# Sequence changes in a nanobody against a Pseudomonas fimbrial-type protein

The target was a fimbrial-type adhesion domain-containing protein from Pseudomonas.

Target sequence: MKRQIIAVSLLMVASSVQFANAAASDGTINFTGAITAETCTINVNNNGSSPSVILPTVSTAGMNAVGLTKGSTALNFALTACTGTASNASVFFQGGSGITVNGTVANTAPSGVAATGIALQINDSGNFPVTIGSSNQLTSSLTPIANGNASMAYTVQYVTTNPAPTAGKFAGAVMYSINYQ

Starting nanobody, numbered sequentially: DVQLVESGGGLVQPGGSLRLSCAASGFTFSTYAMGWFRQAPGKEREFIGAIGVSGDNPYYAVSEKGRFTISRDNSKNTLYLQMNSLRPEDTAVYYCAARSRYIASRYRDAYDYWGQGTLVTVSS

Backbone model:
């Protein structure tokens, strides 16, 4: 009697745990991708793979709506000495901390000195906005790798996030990976 | 309920012009980036162009450069597509789409809401 009660209680606990796990399941997420041995030497604006990009100082004049842009600045990726079999490359700008829900670079300058209502928008070589962190970047600005080289032109610019931005400092960062195809 | 209702479609001769409208309701139109897409019979839905929330920064597919103009009037909750120099290959159902972000996209899966479409037929 005692061993059967313990077994029934363990089965009931295991069943409720399994049922709770099954009842808590709203679906299955499948992940697919690849890891490659492809390598390239990366230069961004001729300043290594992790440069500091200097943005112009721009006026808040005329910044009276969301989504207005100013201060377009080159963000050029040069790949050299590429090895492997990939035919094309693109830049994948990674989501995460410091990236807004709209896929722009957030201002992380200290409060009290930070400009408000301002983020950074990245545009691809066709001048279309990049949604930072989106898988749609996997087909954006696909550039042939020719003779172990590729050159990928982006721009970065301030973008208003409210209709009354305030003057101040901007600091931000985005991580990136090279997408090889 | 979010609704996008396209209008202004119809039959037009080659070389003609047509202006499409998309009336939006059920969301704050001025905070959504908007796009125009089209689908010819037997073809995939194709990007035409998009416009950010302010209306100052339209984006166009390369193939449509110079013929089409996208604009918006946030006071009327309306998106527009002016189409000039129309060709028989422009025959399609035209869709407007809304994205709950202030930056536009050329990708159809980046858009949250879609209209039912309006038919444009370019024929003699």
């Amino acid at each position: 009697m005692k061993r059967q009660i313990i077994a029934v209680s363990l089965l009931m606990v295991a069943s409720s745990v399994q049922f709770a796990n099954a009842a808590a399941s709203d679906g299955t997420i499948n992940f697919t991708g690849a890891i490659t041995a492809e390598t390239c030497t990366i230069n961004v604006n001729n300043n290594g793979s992790s440069p500091s990009v200097i943005l112009p100082t721009v006026s808040t004049a005329g910044m009276n709506a969301v989504g207005l842009t100013k201060g377009s600045t080159a963000l050029n990726f040069a790949l050299t000495a590429c090895t492997g079999t990939a035919s094309n490359a693109s830049v994948f700008f990674q989501g995460g901390s410091g990236i807004t829900v709209n896929g722009t670079v957030a201002n992380t300058a200290p409060s009290g000195v930070a400009a408000t209502g301002i983020a950074l928008q990245i545009n691809d070589s066709g001048n279309f906005p990049v949604t930072i962190g989106s898988s749609n970047q996997l087909t954006s600005s696909l550039t042939p790798i020719a003779n172990g080289n590729a050159s990928m032109a982006y721009t970065v610019q301030y973008v208003t996030t409210n209709p009354a931005p305030t003057a101040g400092k901007f600091a931000g960062a985005v991580m990136y990976s090279i997408n090889y195809q | 309920d979010v609704q996008l209702v396209e209008s202004g479609g119809g039959l037009v001769q080659p070389g003609g012009s047509l202006r499409l409208s998309c009336a939006a309701s059920g969301f704050t139109f001025s905070t959504y980036a908007m796009g125009w897409f089209r689908q010819a019979p037997g073809k995939e839905r194709e990007f035409i162009g998009a416009i950010g929330v302010s209306g100052d920064n339209p984006y166009y597919a390369v193939s449509e450069k110079g013929r089409f103009t996208i604009s918006r009037d946030n006071s009327k909750n309306t998106l527009y597509l002016q189409m000039n120099s129309l060709r028989p290959e422009d025959t399609a159902v035209y869709y407007c789409a809304a994205r709950s972000r202030y930056i536009a996209s050329r990708y159809r899966d980046a858009y949250d809401y879609w209209g039912q479409g309006t038919l444009v037929t370019v024929s003699s």

All structures and outcomes described here were computed rather than measured, and real binding may differ.

## CDR2 beside target L68

When S54R was introduced, the predicted complex was far weaker. The small CDR2 serine had rested against target L68, but the arginine variant could not be placed reliably on the target. Arginine may have been too bulky for this site, and the parent sequence was kept.

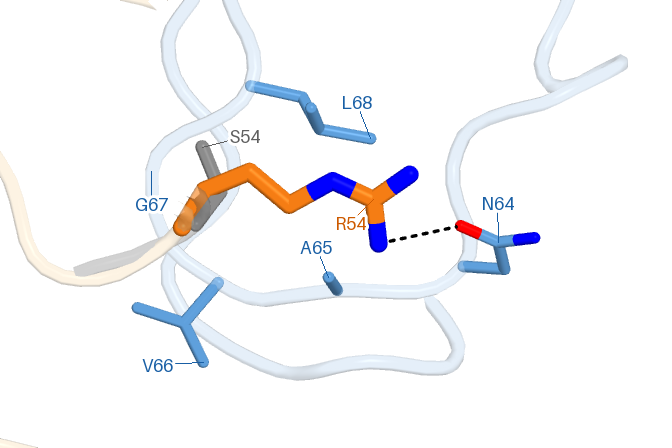
S54R beside target V66, G67 and L68, with the old side chain gray, the new one orange and target residues blue. The close-ups each come from a single predicted structure, whose polar contacts are dashed; the description keeps to bonds found in a majority of the models.

## CDR3 and the target surface around N102 and N136

Against the parent sequence, D109Y was predicted to make a much poorer binder. The aspartate had hydrogen-bonded to target N136, whereas tyrosine found no stable contact. The lost bond, the lost charge or the bulk of the ring could have contributed, and the change was dropped.

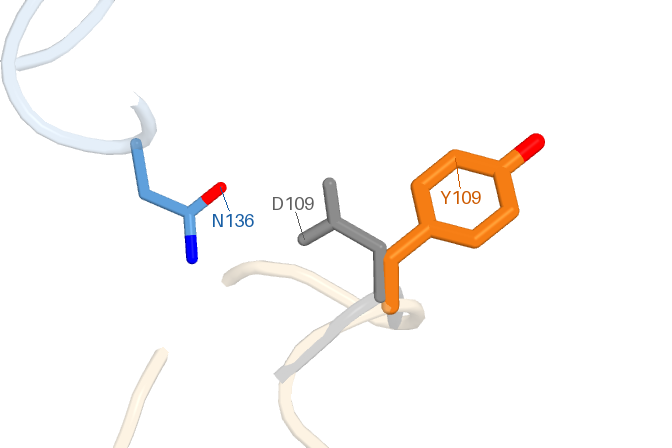
D109Y with target N136.

Under Y102F, modelled binding was worse. Phenylalanine kept the backbone hydrogen bond to target N102 and most of the packing, and also reached target G67. However, it neither touched nor hydrogen-bonded to target T104, suggesting that the tyrosine hydroxyl helped anchor the ring. Tyrosine was retained.

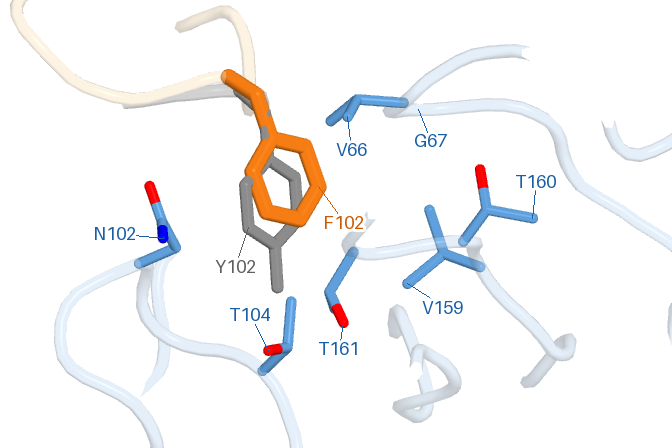
Y102F among target V66, G67, N102, T104, V159 and T161.

With P58A/Y107S/A110E, the predicted complex was tighter, and this variant became the parent sequence. Binder A110 had only grazed target N136, while the longer glutamate hydrogen-bonded to target T131, S134 and N136. Binder S107 still lay against N136, and position 58 made no stable contact before or after. Binder R106 gained a hydrogen bond to target S141, while I103 lost its packing on target T131 and D109 its bond to N136. A carboxylate suits the hydroxyl and amide donors of this patch, but the step did not isolate the glutamate's contribution.

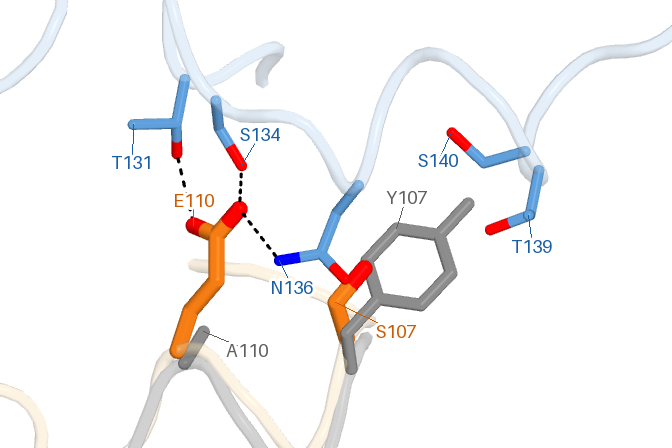
A110E and Y107S near target T131, S134, N136 and S140.

Relative to the new parent sequence, S54G/R99Y/S107G was predicted to give a far poorer binder and was discarded. Binder Y99 kept the arginine's hydrogen bond to target T131 but not its packing. The glycines only brushed the target, and binder E110 lost its bond to target N136. Reduced packing, lost charge and more flexible loops were all possible causes.

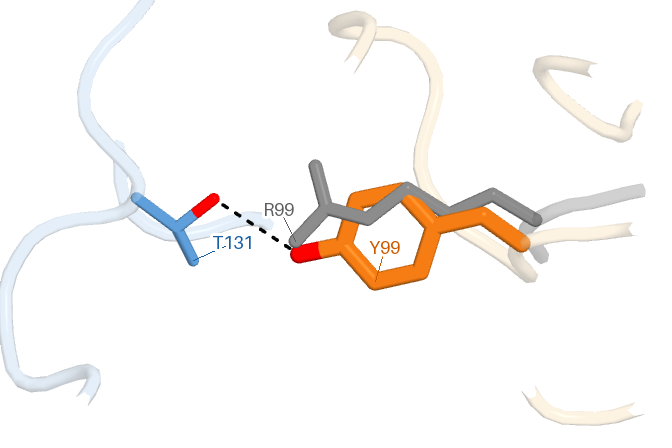
R99Y with target T131.

## Packing against target L68, T104 and N102

Under D56I, computed binding was essentially unaffected, and the parent sequence stood. Both side chains at this CDR2 position lay against target L68, so pairing that leucine with a hydrophobic residue brought no evident advantage.

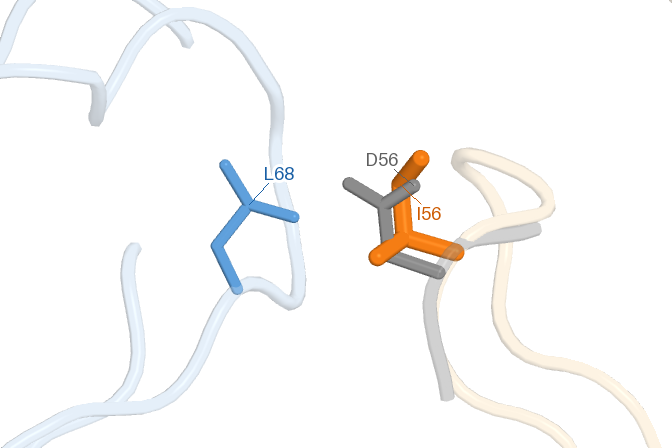
D56I beside target L68.

When I103L was introduced, the predicted complex was about as tight as before, and isoleucine was kept. Leucine preserved the CDR3 contacts with target T104 and Q121 and added one with P129. The site appeared to accept either aliphatic shape.

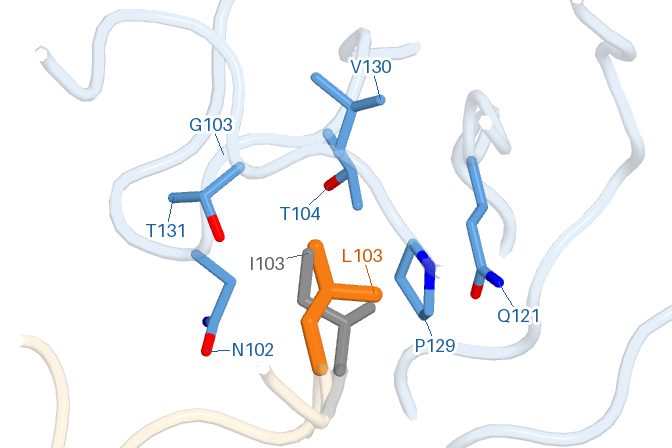
I103L with target T104, Q121, P129 and T131.

Against the parent sequence, R101P was predicted to leave a much poorer binder and was rejected. Proline still touched target N102 but lacked the arginine's hydrogen bond to the backbone of target V101. The losses spread along CDR3: Y102 lost its backbone bond to target N102, I103 its packing on target Q121, and R106 its bond to target S141. This suggested that proline's restricted backbone had distorted the loop.

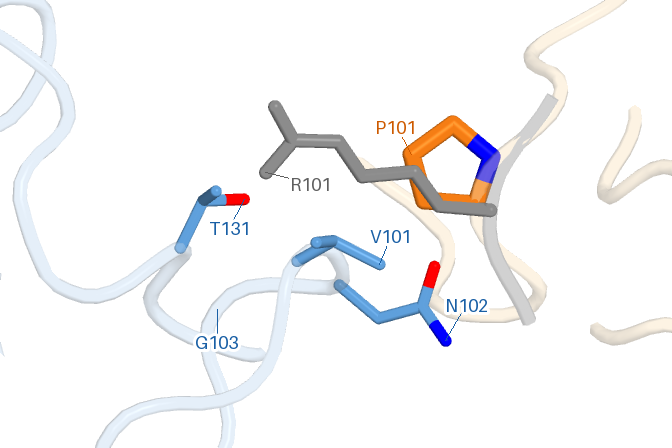
R101P near target V101, N102, G103 and T131.

## The polar patch from target T131 to S141

Under S107Y, predicted binding was better, and the restored tyrosine joined A58 and E110 in the parent sequence. Serine had contacted only target N136, whereas tyrosine also reached target S140, packing against it and forming a hydrogen bond. Binder D109 regained its bond to N136, although R106 lost its bond to target S141 and E110 its packing on N136. The result implied that the earlier gain from P58A/Y107S/A110E had come despite the serine.

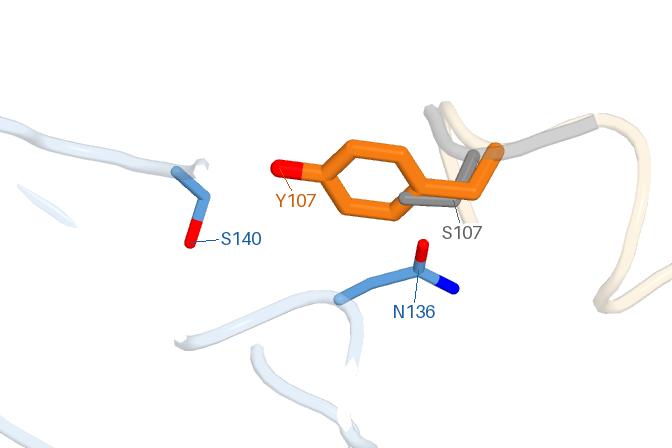
S107Y with target N136 and S140.

When R101T/R106M/E110N was introduced, the modelled complex was far weaker, and none of the changes was kept. Methionine still lay against target F128 but could not replace the arginine's salt bridge to target D124. The shorter, neutral asparagine lost the glutamate's hydrogen bonds and only grazed target N136. Binder T101 bonded to target N102 in place of V101, and binder Y107 gained a bond to the N136 backbone. Binder Y102 lost its backbone bond to target N102, and D109 its bond to N136. Removing charged contacts probably mattered, but no single change could be blamed.

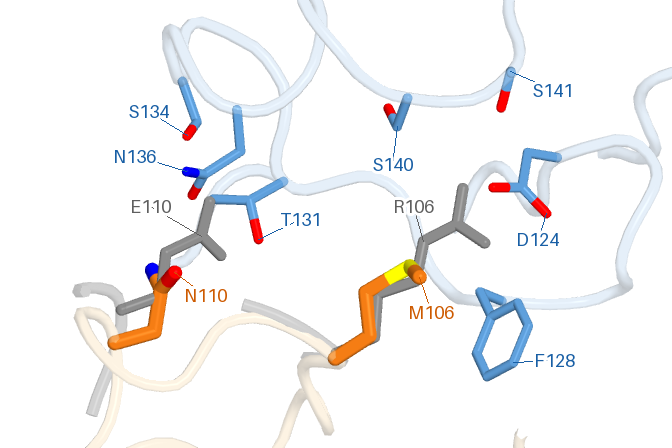
E110N and R106M with target D124, F128, T131, S134 and N136.

Compared with the parent sequence, S54G/Y107D/E110A was expected to bind far more poorly and was set aside. Aspartate stayed against target N136 but no longer reached S140, and alanine gave up the hydrogen bonds to target T131, S134 and N136. Binder D109 also lost its bond to N136, while G54 only skimmed target V66. Renewed contacts from binder I103 and R106 apparently did not compensate for the thinner polar network.

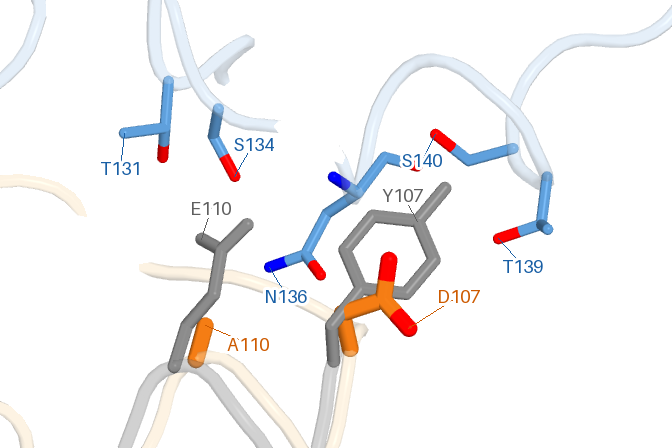
Y107D and E110A near target T131, S134, N136 and S140.

## Loop contacts around target V66 and N102

Under V53P, computed binding was better, and the change entered the parent sequence. Proline kept the valine's packing on target V66 and extended it to G67. Neighbouring binder S54 formed a backbone-to-backbone hydrogen bond with V66 and settled against target L68, while binder N57 gained a bond to target T69. Proline may have held CDR2 in a shape that matched this stretch of the target.

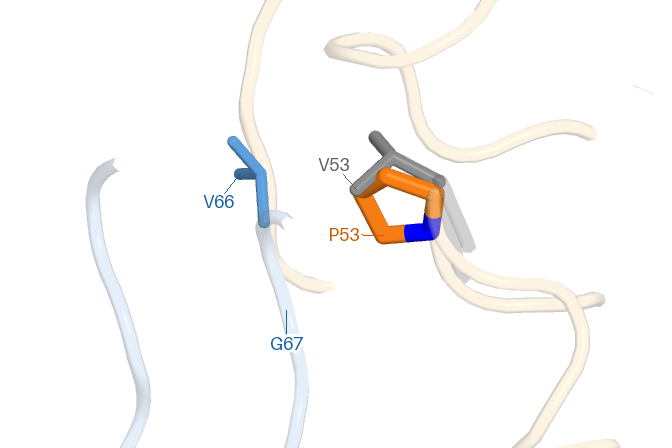
V53P against target V66 and G67.

With R101L, the predicted complex was little different, and arginine was retained. Leucine lost the hydrogen bond to the backbone of target V101 but still touched target N102, and binder I103 gained packing on target T131. That bond therefore seemed dispensable, supporting loop distortion as the explanation for R101P.

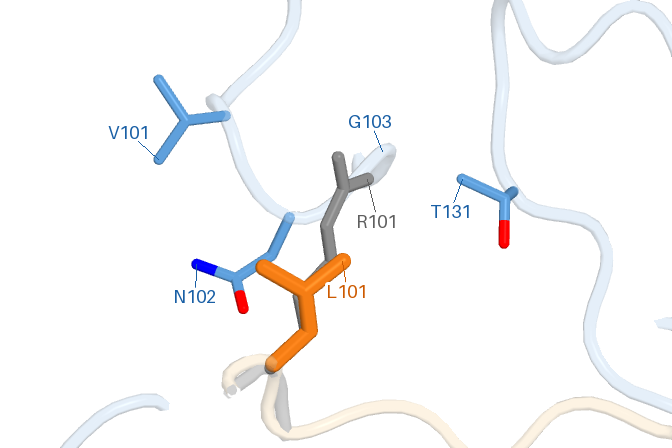
R101L near target V101, N102, G103 and T131.

Against the parent sequence, T31V was predicted to leave the binder essentially unchanged and was not adopted. Valine turned a glancing CDR1 contact with target V66 into closer packing. The contacts did not explain why this brought no gain.

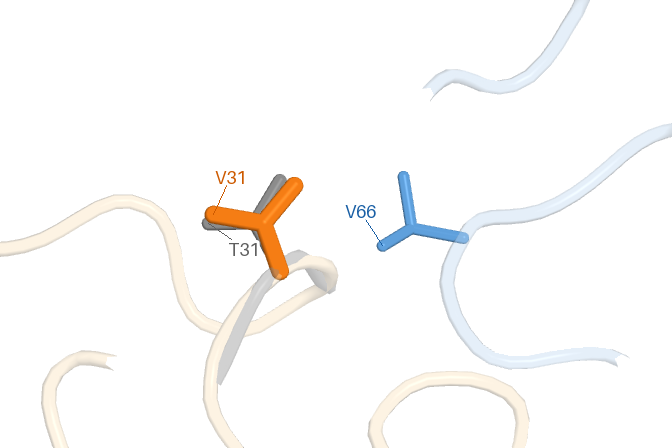
T31V beside target V66.

Under S100P, modelled binding was about the same, and serine was kept. Both residues made only marginal contact with target N102. Unlike proline at binder position 101, this one left the other CDR3 contacts intact.

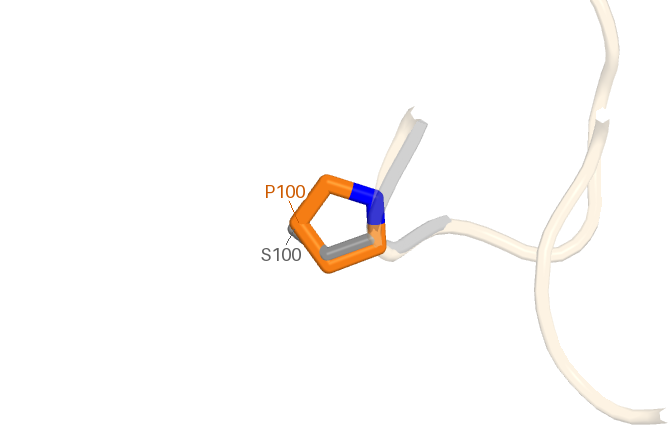
S100P, with no target residue close enough to be drawn.

## The resulting interface

The best design carried V53P/P58A/A110E and was predicted to bind far better than the starting nanobody, with a confidently modelled interface.

Final sequence: DVQLVESGGGLVQPGGSLRLSCAASGFTFSTYAMGWFRQAPGKEREFIGAIGPSGDNAYYAVSEKGRFTISRDNSKNTLYLQMNSLRPEDTAVYYCAARSRYIASRYRDEYDYWGQGTLVTVSS

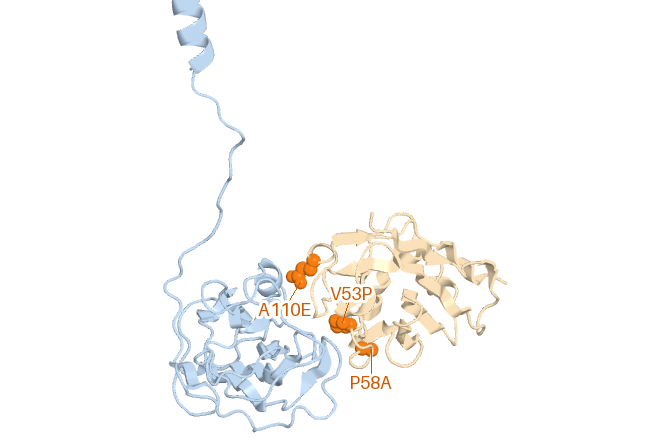
The final complex, with the target pale blue, the binder pale orange and the side chains changed by V53P/P58A/A110E as orange spheres.

In CDR3, the predictions favored tyrosine at 102 and 107, where it both packed and hydrogen-bonded, reaching target T104 and S140 respectively. They also favored aspartate at 109 beside target N136, and accepted isoleucine or leucine at 103. Glutamate at 110 bonded to target T131, S134 and N136, while arginines at 99 and 106 engaged target T131 and D124, although these three positions were changed only in combinations.

In CDR2, the predictions favored proline at 53 and a small serine at 54 against target V66 to L68. Binder N57 bonded to target G67 and T69, and the aromatic Y59 and framework F47 lay against target F128, but none of these was varied.

The models disfavored arginine at 54, tyrosine at 109, proline at 101, removal of the Y102 hydroxyl, and combinations that stripped polar contacts from CDR3. Added hydrophobicity at binder positions 31, 56 or 101 brought no predicted benefit. Overall, the predictions favored a closely fitted CDR2 and a CDR3 with polar side chains long enough to reach the target's hydroxyl and amide groups.